Mutating an antibody Fv against a Hyphomicrobiales DNA-binding protein

The target, a DNA-binding protein from Hyphomicrobiales or possibly one domain of it: MGASNSLPVLIDEKDAAGRLGLSPRTLQAWRVSGGGPIYRKIGRRVAYAVEDLAVFVNAGVRTNTSEGVR

The starting Fv: VH: QVQLQQSGAELVKPGASVKLSCKASGYTFTRYDMHWVKQRPGQGLEWIGEIDPDDGDTNYNQIFEGKATLTVDKSSTTAYLQLSSLTSEDSAVYYCARSGSFLQMIGYWGQGTSVTVSS VL: DIVMTQSPSSLTVTAGEKVTMTCKSSQSLLDSEFNINFLTWYQQIPGQPPKLLIYWASTRDSGVPDRFTGSGSGTDFTLTISSVQAEDLAVYYCQNSYLGPYTFGVGTKLELK

Computed backbone of the complex, before any changes:
């Protein structure tokens, strides 16, 4: 099968927020509270894997209707 | 197209300060970090630091703390490097450089500004 | 600080030859959770600013010819040019892009006979 194709697509906080339709401040708040997508600190930088954003979105699609939405 | 247009060459005296500019166009200025890099003639590259144009947060190489100050002006989409207390060691080409898309360190470079400190 | 050591300092080759240059970091650049080596290669053609070649040790930037190959992991990295062209005359820099300060190697200068 394809060699070395398992490398993650790693994006910064602003890109991650944009893909989720959220502000970076929402992601920041979730990192404090523990309710957001899996993230990684690389020194002072925060990074997200696109795969982990997909997991987060899929987990929330059917159960997360009350989060600031009418 | 991403463009980083840097200000023109500077000839300055020791002990003075200089402020170099980097005008960004072709992208959303506040979306990507701006880096600054020093290159002395015939020598390698030194990372000076980076600034987040959205909130002005800076991260410096410690060897440039006290020497370099990074700022931005969002309304003119311009990043600035100020160098203080100039010496001959500060004679170099200075590049602004925008971060890349996939947490790449640097994706785009300006053309550079030559600073010459005359003794 | 992570020290980046490049070797050799210069290479003189004939067009069409394969060249290999190395970059060593004083600390690992591998983030094992994401399995990414945060090592970046740049090309600087004389009289021009640097240009991104390879990021994450082995991923070519868009438009970079496939004769350029980055490899290695942890602390030991290699840039290979499979068949050197005249336009490849440049200085090649590696950079620690993992932990600040984001230090560069001193460069390897590629010259053609």
């Amino acid at each position: 099968m394809g060699a070395s194709n398992s490398l993650p697509v790693l994006i910064d906080e602003k890109d991650a927020a944009g893909r989720l339709g959220l502000s970076p401040r929402t992601l920041q708040a979730w990192r404090v509270s523990g309710g957001g997508p899996i993230y990684r600190k690389i020194g002072r930088r925060v990074a997200y894997a696109v795969e982990d954003l997909a997991v987060f979105v899929n987990a929330g699609v059917r159960t997360n209707t009350s989060e600031g939405v009418r | 197209q991403v463009q980083l247009q840097q200000s023109g060459a500077e000839l300055v005296k020791p002990g003075a300060s200089v402020k170099l500019s980097c005008k960004a166009s072709g992208y959303t200025f506040t979306r990507y970090d701006m880096h600054w890099v020093k290159q002395r003639p015939g020598q390698g590259l030194e990372w000076i630091g980076e600034i987040d144009p959205d909130d002005g947060d800076t991260n410096y190489n410690q060897i440039f703390e006290g020497k370099a100050t990074l700022t931005v002006d969002k309304s003119s989409t311009t990043a600035y490097l100020q160098l203080s207390s100039l010496t001959s060691e500060d004679s170099a080409v200075y590049y602004c450089a925008r971060s890349g898309s996939f947490l790449q360190m640097i994706g785009y470079w300006g053309q550079g500004t030559s600073v010459t400190v005359s003794s | 600080d992570i020290v980046m050591t490049q070797s050799p300092s210069s290479l003189t080759v004939t067009a069409g030859e394969k060249v290999t240059m190395t970059c060593k970091s004083s600390q690992s650049l591998l983030d094992s959770e994401f399995n990414i080596n945060f090592l970046t290669w740049y090309q600087q053609i004389p009289g021009q600013p640097p240009k991104l070649l390879i990021y994450w040790a082995s991923t070519r930037d868009s438009g970079v010819p496939d004769r350029f190959t980055g490899s290695g992991s942890g602390t030991d990295f290699t840039l290979t040019i499979s068949s050197v062209q005249a336009e490849d005359l440049a200085v090649y820099y590696c950079q620690n892009s993992y932990l600040g300060p984001y230090t560069f190697g001193v460069g390897t200068k590629l010259e053609l006979k």

Residues are numbered sequentially along each chain, not by an antibody scheme. Every structure and binding outcome here was computed, and nothing was measured.

The site combined target loop residues P8, L10, I11 and D12, helical K14, and a basic strand-and-loop stretch from R40 to A47. At the start, the heavy chain reached from target L10 to K14 and across to R44 and A47, while the light chain covered target P8, L10, R40, I42 and R45. Each trial began from the best design so far, and only improvements were carried forward.

1. The first trial was heavy M105->L + light F34->Y. M105 grazed target R45, and F34 lay against target P8, L10 and R40. Once these mutations were introduced, the predicted interaction strengthened, and both were kept. L105 settled against target R45, while Y34 preserved the old ring's contacts. A better fit along the arginine's aliphatic stem may have helped, though neither mutation was tested alone.

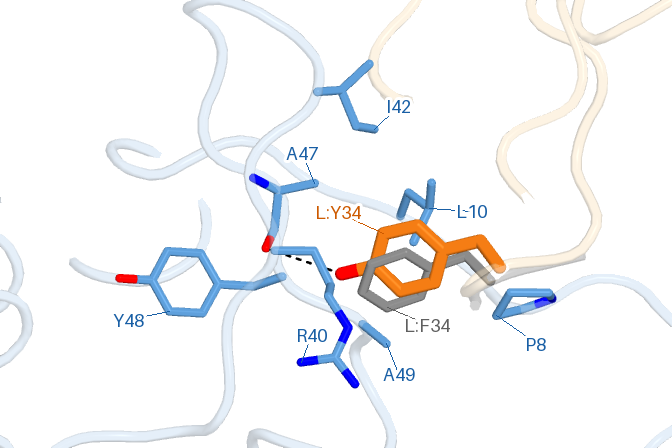
Light F34->Y near target P8, L10 and R40, with the old side chain gray, the new one orange and target residues blue. Each close-up shows one of several predicted models, with close polar atoms joined by dashes; the description keeps to bonds found in a majority of the models.

2. Next came heavy R31->Y + light Y102->W. R31 formed salt bridges with target D12 and D15 and leaned on K14; Y102 brushed target R45. The prediction classed the mutant as strongly affinity-reducing. No reliable binding arrangement emerged. Tyrosine cannot replace the charge pairing, and the larger tryptophan may also have fitted poorly.

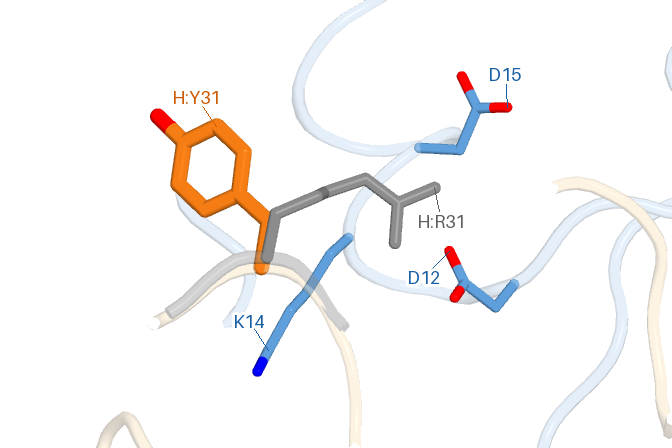
Heavy R31->Y, overlaid on the earlier pose, with target D12, K14 and D15.

3. Heavy L103->R + light Y34->G + light F38->W changed residues that all touched target L10. L103 also met target I11, D12 and A47 and made a backbone hydrogen bond to R45; Y34 met target P8 and R40, and F38 target I42. The complex was predicted to be far looser than with the best design so far. The model could not place the binder with confidence. Adding charge, deleting one ring and enlarging another probably disrupted the hydrophobic core of the interface.

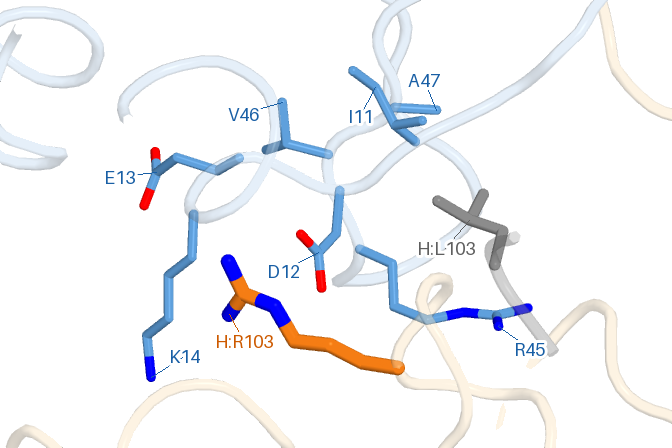
Heavy L103->R, overlaid on the earlier pose, with target I11, D12, R45 and A47.

4. The binder was changed by heavy R31->A + heavy L105->W + light W56->I. R31 paired with target D12 and D15, L105 rested on target R45, and W56 on target L10. What followed was a large predicted impairment, with no dependable model of the complex. Lost salt bridges, crowding at heavy 105 and a missing ring could each have contributed.

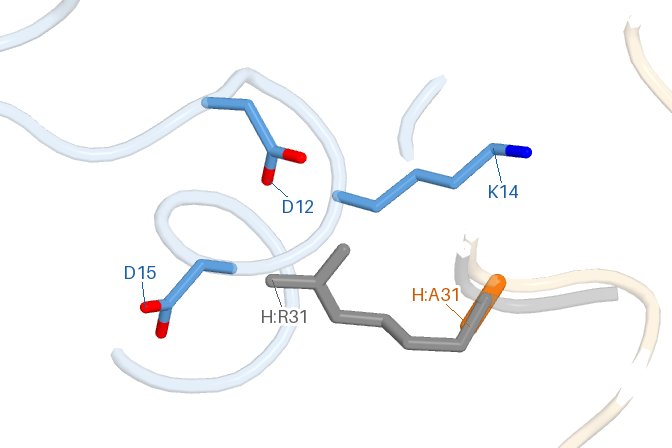
Heavy R31->A, overlaid on the earlier pose, with target D12, K14 and D15.

5. In heavy T58->V + heavy F102->N + light F38->V, the old residues respectively skimmed target R44, touched target V9, and covered target L10 and I42. With these in place, the predicted interaction weakened. V58 and N102 made no lasting contact, and V38 reached only target I42. As the binder shifted, light Y34 gained a hydrogen bond to target R40, but light I36 left target P8 and L10. Thinner hydrophobic coverage was a plausible cause.

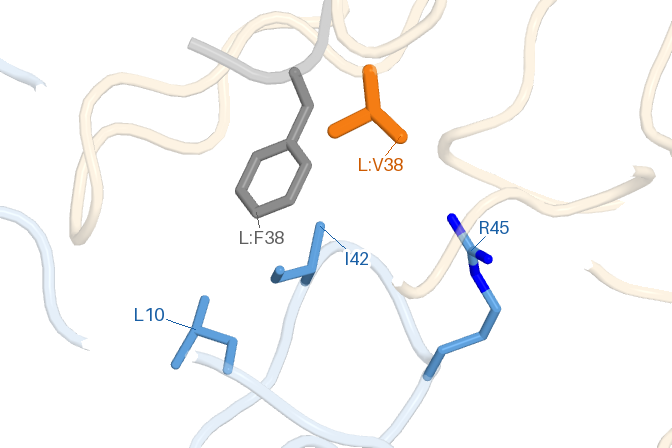
Light F38->V with target L10, I42 and R45.

6. This trial combined heavy R31->G + heavy S99->G + light Y102->F. R31 bridged to target D12 and D15, S99 had no stable contact, and Y102 just reached target R45. The mutant was computed to be strongly affinity-reducing, and its placement was uncertain. Every replacement of R31 had now accompanied a large loss, suggesting its charge mattered, but always alongside other mutations.

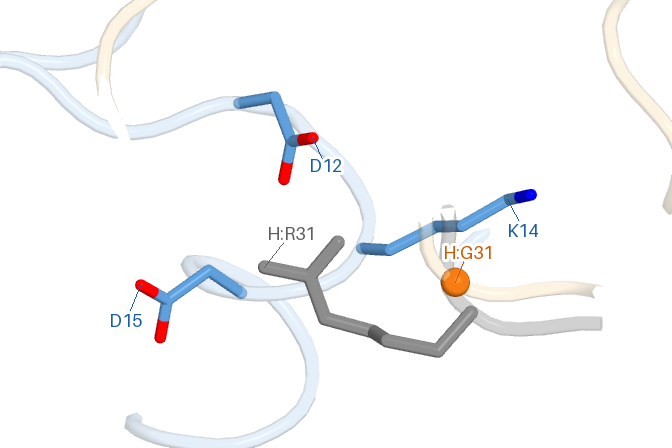
Heavy R31->G with target D12, K14 and D15.

7. Light D31->Y + light T59->N + light L99->Y replaced residues with only glancing contacts: D31 with target I42, T59 with target L7, and L99 with target I42 and G43. The complex was likely tighter, by prediction, and became the best design so far. Y31 spread across target L10, R40 and I42, Y99 lay on target G43, and N59 made no stable contact. The binder moved, giving light Y34 a hydrogen bond to target R40 and costing heavy R31 its bridge to target D15. The added aromatic surface probably outweighed the losses.

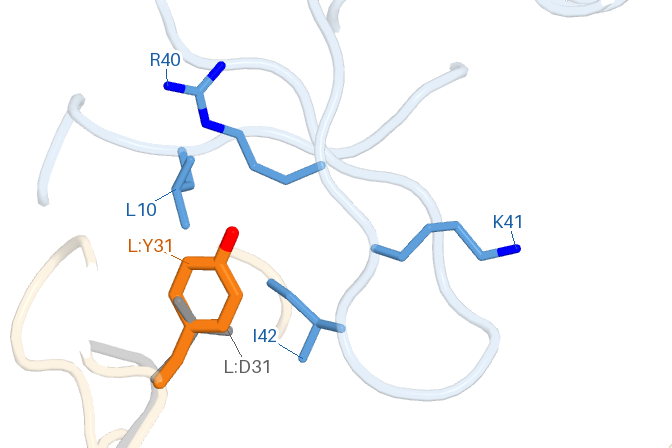
Light D31->Y with target L10, R40, K41 and I42.

8. The next mutations were heavy S101->W + light Y98->F. S101 had no consistent contact, while Y98 sat against target I42. The computed result was a severe impairment, with no trustworthy pose. Tryptophan may not have fitted in the heavy CDR3 loop, or the Y98 hydroxyl may have mattered; the contacts did not settle it.

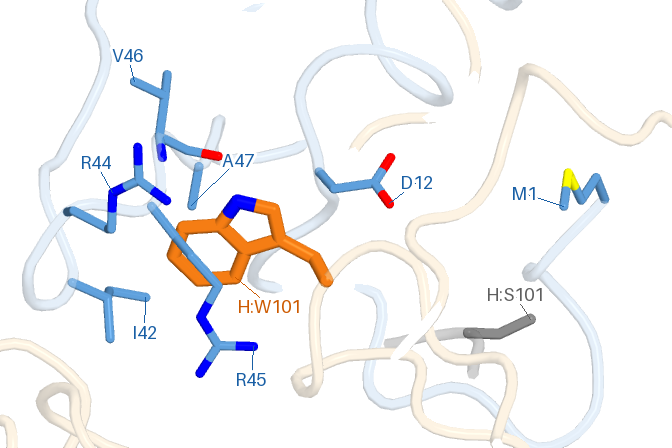
Heavy S101->W, overlaid on the earlier pose, with target D12, R45 and A47.

9. Light Y34->I + light Y102->T removed two tyrosines. Y34 touched target V9, L10 and R40 and hydrogen-bonded to R40, whereas Y102 grazed target R44 and R45. Once they were replaced, the predicted interaction weakened sharply. I34 met target P8 and L10 but not R40, T102 lost contact, and in the shifted complex light Y31 came off target L10. Position 34 seemed to need a ring long enough to reach the arginine.

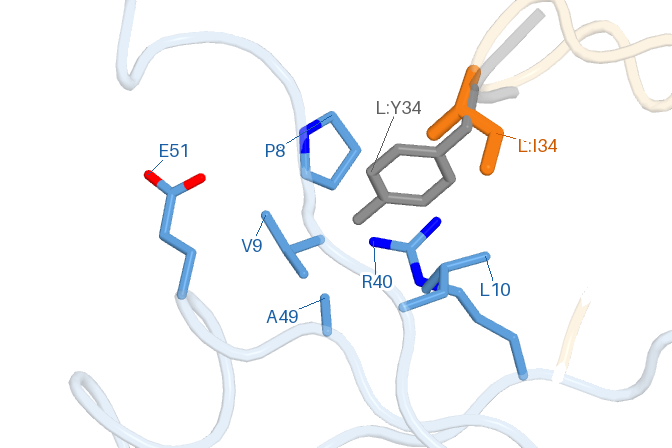
Light Y34->I with target P8, V9, L10 and R40.

10. Then came heavy D54->F + heavy S101->T + light Y102->R. D54 brushed target K14 and R25, S101 had no firm contact, and Y102 brushed target R44 and R45. The prediction marked this mutant as strongly affinity-reducing. It could not be docked convincingly. Removing an acid and adding an arginine, both beside basic target residues, may have been electrostatically unfavorable.

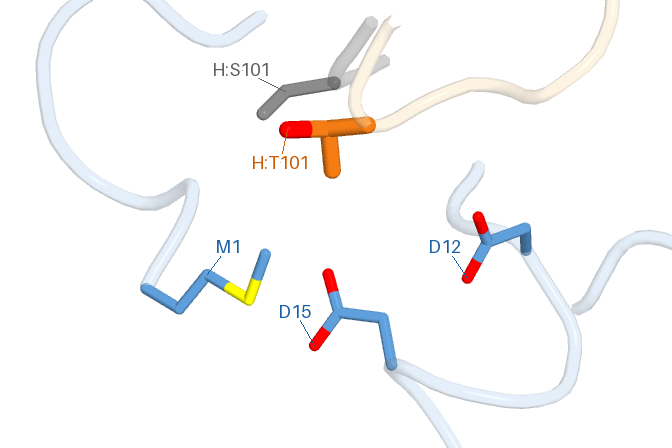
Heavy S101->T, overlaid on the earlier pose, with target M1, D12 and D15.

11. Light E33->Y + light S97->T altered a salt bridge to target R40 and a residue hydrogen-bonded through the backbone to target R45. The modelled complex was looser than with the best design so far. T97 kept its bond, and Y33 lay against target R40 and hydrogen-bonded to it. However, the binder slid, separating light Y31 from target L10 and heavy L103 from target I11. A neutral hydrogen bond may have been a poor trade for the charge pair.

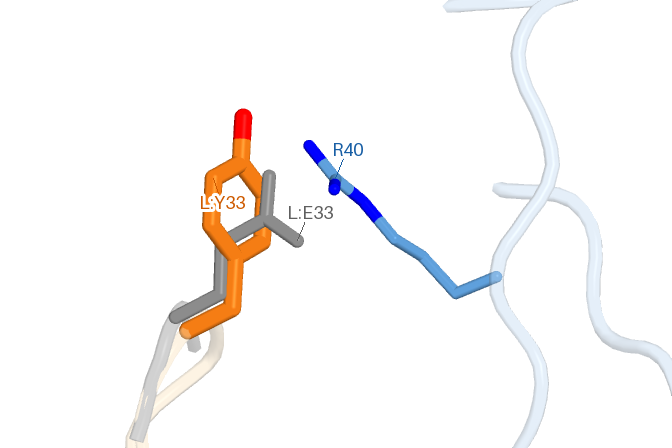
Light E33->Y with target R40.

12. The binder received heavy F102->T + light Y31->D + light E33->D. F102 now had no stable contact, Y31 covered target L10, R40 and I42, and E33 paired with target R40. What followed for predicted binding was a large impairment. D33 retained the salt bridge, but D31 only skimmed target K41 and I42, and T102 target L10. The complex rearranged, losing hydrogen bonds from heavy L103 to target R45 and light Y34 to target R40. Giving up the Y31 ring was a likely contributor.

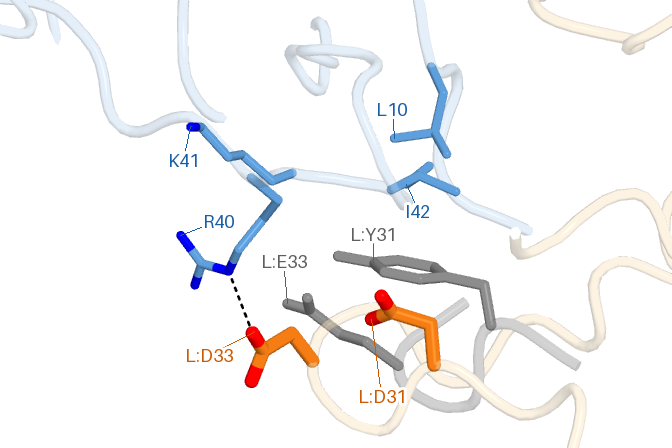
Light Y31->D + light E33->D with target L10, R40, K41 and I42.

13. In heavy F102->K + light F38->E + light S97->D, F102 had no regular partner, F38 rested on target I42, and S97 made its backbone bond to target R45. With these introduced, the predicted interaction weakened greatly, leaving no credible pose. Even on a basic surface, an acid beside hydrophobic target I42 was probably costly to bury.

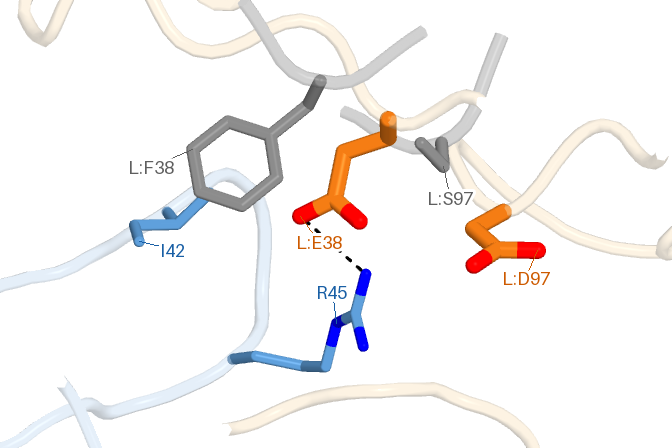
Light F38->E + light S97->D with target I42 and R45.

14. Heavy F102->T + light W56->F + light G100->S changed residues that all lacked consistent target contact. The mutant was classed as affinity-enhancing in the prediction, and all three were kept. S100 grazed target R44 and the others stayed clear, while heavy D57 lost its salt bridge to target R44 and light I36 eased off target L10. These contacts did not explain the gain. The tolerance of T102 did point to the light-chain mutations as the trouble in trial 12.

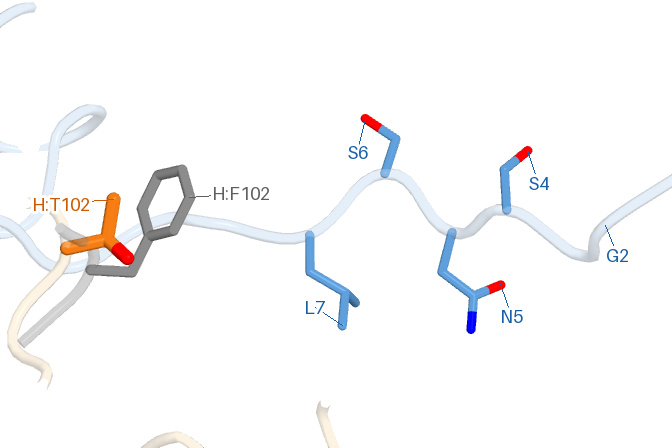
Heavy F102->T with target S4, N5, S6 and L7.

15. Next was light Y31->M + light I36->L + light F38->P. Y31 spanned target L10, R40 and I42, I36 skimmed target L10, and F38 met target I42. The complex was expected to be much looser than with the best design so far. M31 and P38 touched only target I42, and L36 reached target L7. Light E33 lost its salt bridge and light Y34 its hydrogen bond, both to target R40. The rings may have been holding the light CDR1 loop in register.

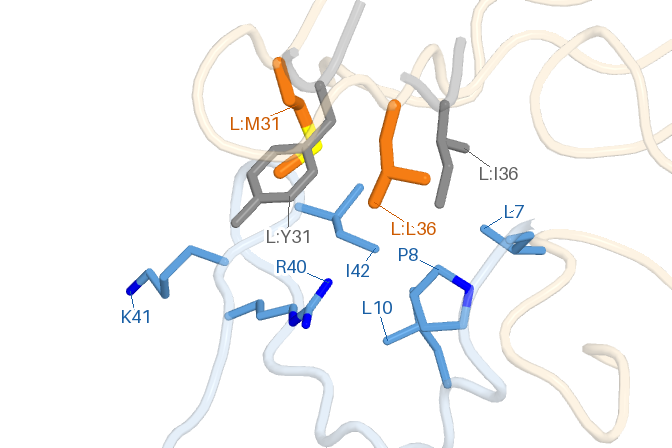
Light Y31->M + light I36->L with target L7, L10, R40 and I42.

16. The binder was changed by heavy D55->V + heavy L103->H + heavy L105->I. D55 had no lasting contact, L103 nestled against target L10, I11 and D12 with a backbone bond to R45, and L105 grazed target R45. Predicted binding was badly impaired, and no reliable complex emerged. As with arginine earlier, a polar side chain at heavy 103 probably suited this largely nonpolar spot poorly.

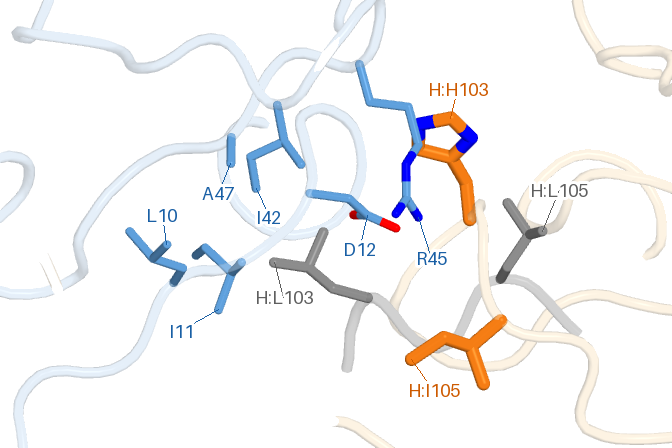
Heavy L103->H + heavy L105->I, overlaid on the earlier pose, with target L10, I11, D12 and R45.

17. Heavy D54->K + heavy D57->Q removed acids that lightly touched target K14 and R44, respectively. Once they were gone, the predicted interaction weakened. K54 still brushed target K14 and Q57 drifted away, although heavy N59 gained a hydrogen bond to target R44. Even loosely engaged acids may have helped by complementing the target's positive charge.

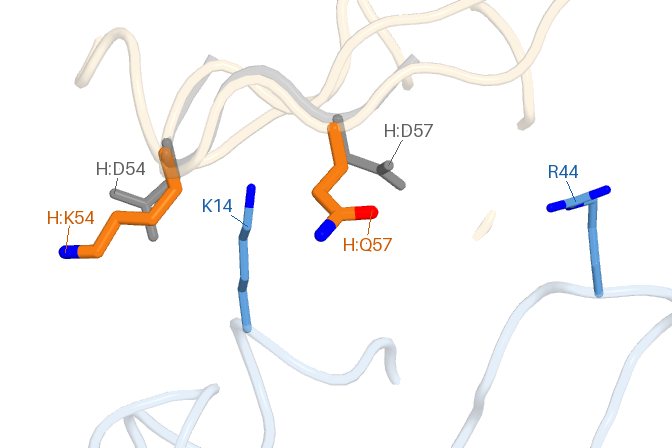
Heavy D54->K + heavy D57->Q with target K14 and R44.

18. In heavy S101->R + light Y98->G + light Y102->F, S101 had no fixed partner, Y98 lay over target I42 and G43, and Y102 skimmed target R44 and R45. The mutant was predicted to be strongly affinity-reducing, with no convincing placement. Deleting the Y98 ring could account for this, though every trial changing heavy S101 or light Y102 had also fared much worse.

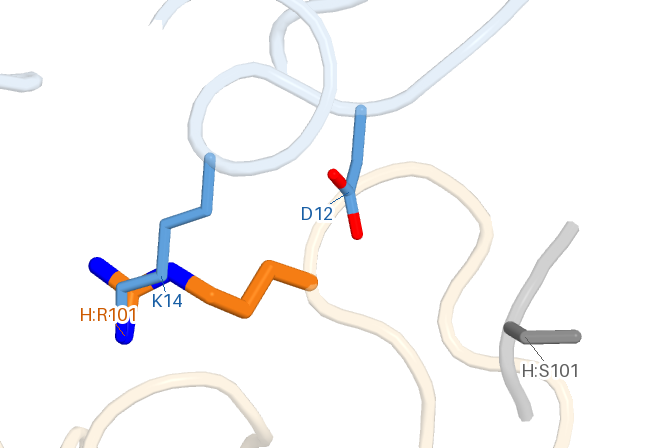
Heavy S101->R, overlaid on the earlier pose, with target D12 and K14.

The best design overall came from trial 14. It carried heavy F102->T + M105->L and light D31->Y + F34->Y + W56->F + T59->N + L99->Y + G100->S. It had a confidently modelled interface and was predicted to bind far better than the start.

The final Fv: VH: QVQLQQSGAELVKPGASVKLSCKASGYTFTRYDMHWVKQRPGQGLEWIGEIDPDDGDTNYNQIFEGKATLTVDKSSTTAYLQLSSLTSEDSAVYYCARSGSTLQLIGYWGQGTSVTVSS VL: DIVMTQSPSSLTVTAGEKVTMTCKSSQSLLYSEYNINFLTWYQQIPGQPPKLLIYFASNRDSGVPDRFTGSGSGTDFTLTISSVQAEDLAVYYCQNSYYSPYTFGVGTKLELK

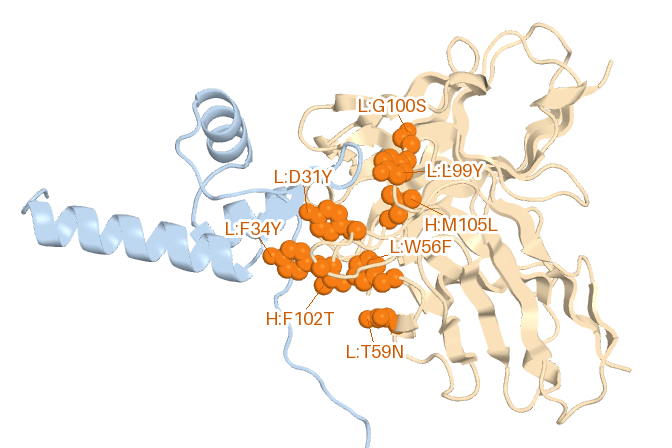
The final complex, with the target pale blue, the binder pale orange and side chains that differ from the start as orange spheres.

The predictions favor a binder that covers target L10, I42 and G43 with nonpolar and aromatic surface: leucine at heavy 103, phenylalanine at light 38, and tyrosines at light 31, 34, 98 and 99. Around that patch, they favor acids facing basic residues, with light E33 on target R40 and heavy D52 on target K14. Hydrogen bonds complete the fit, from light Y34 to target R40 and through the backbone from heavy T30 to target K14 and from heavy L103 and light S97 to target R45.

They disfavor shrinking those rings, putting polar or charged groups at heavy 103 or light 38, and removing acids near the target's basic side chains. Heavy R31, heavy S101 and light Y102 also look safest left alone, despite their limited final contacts. Because mutations always came in groups, these preferences are inferences rather than isolated effects.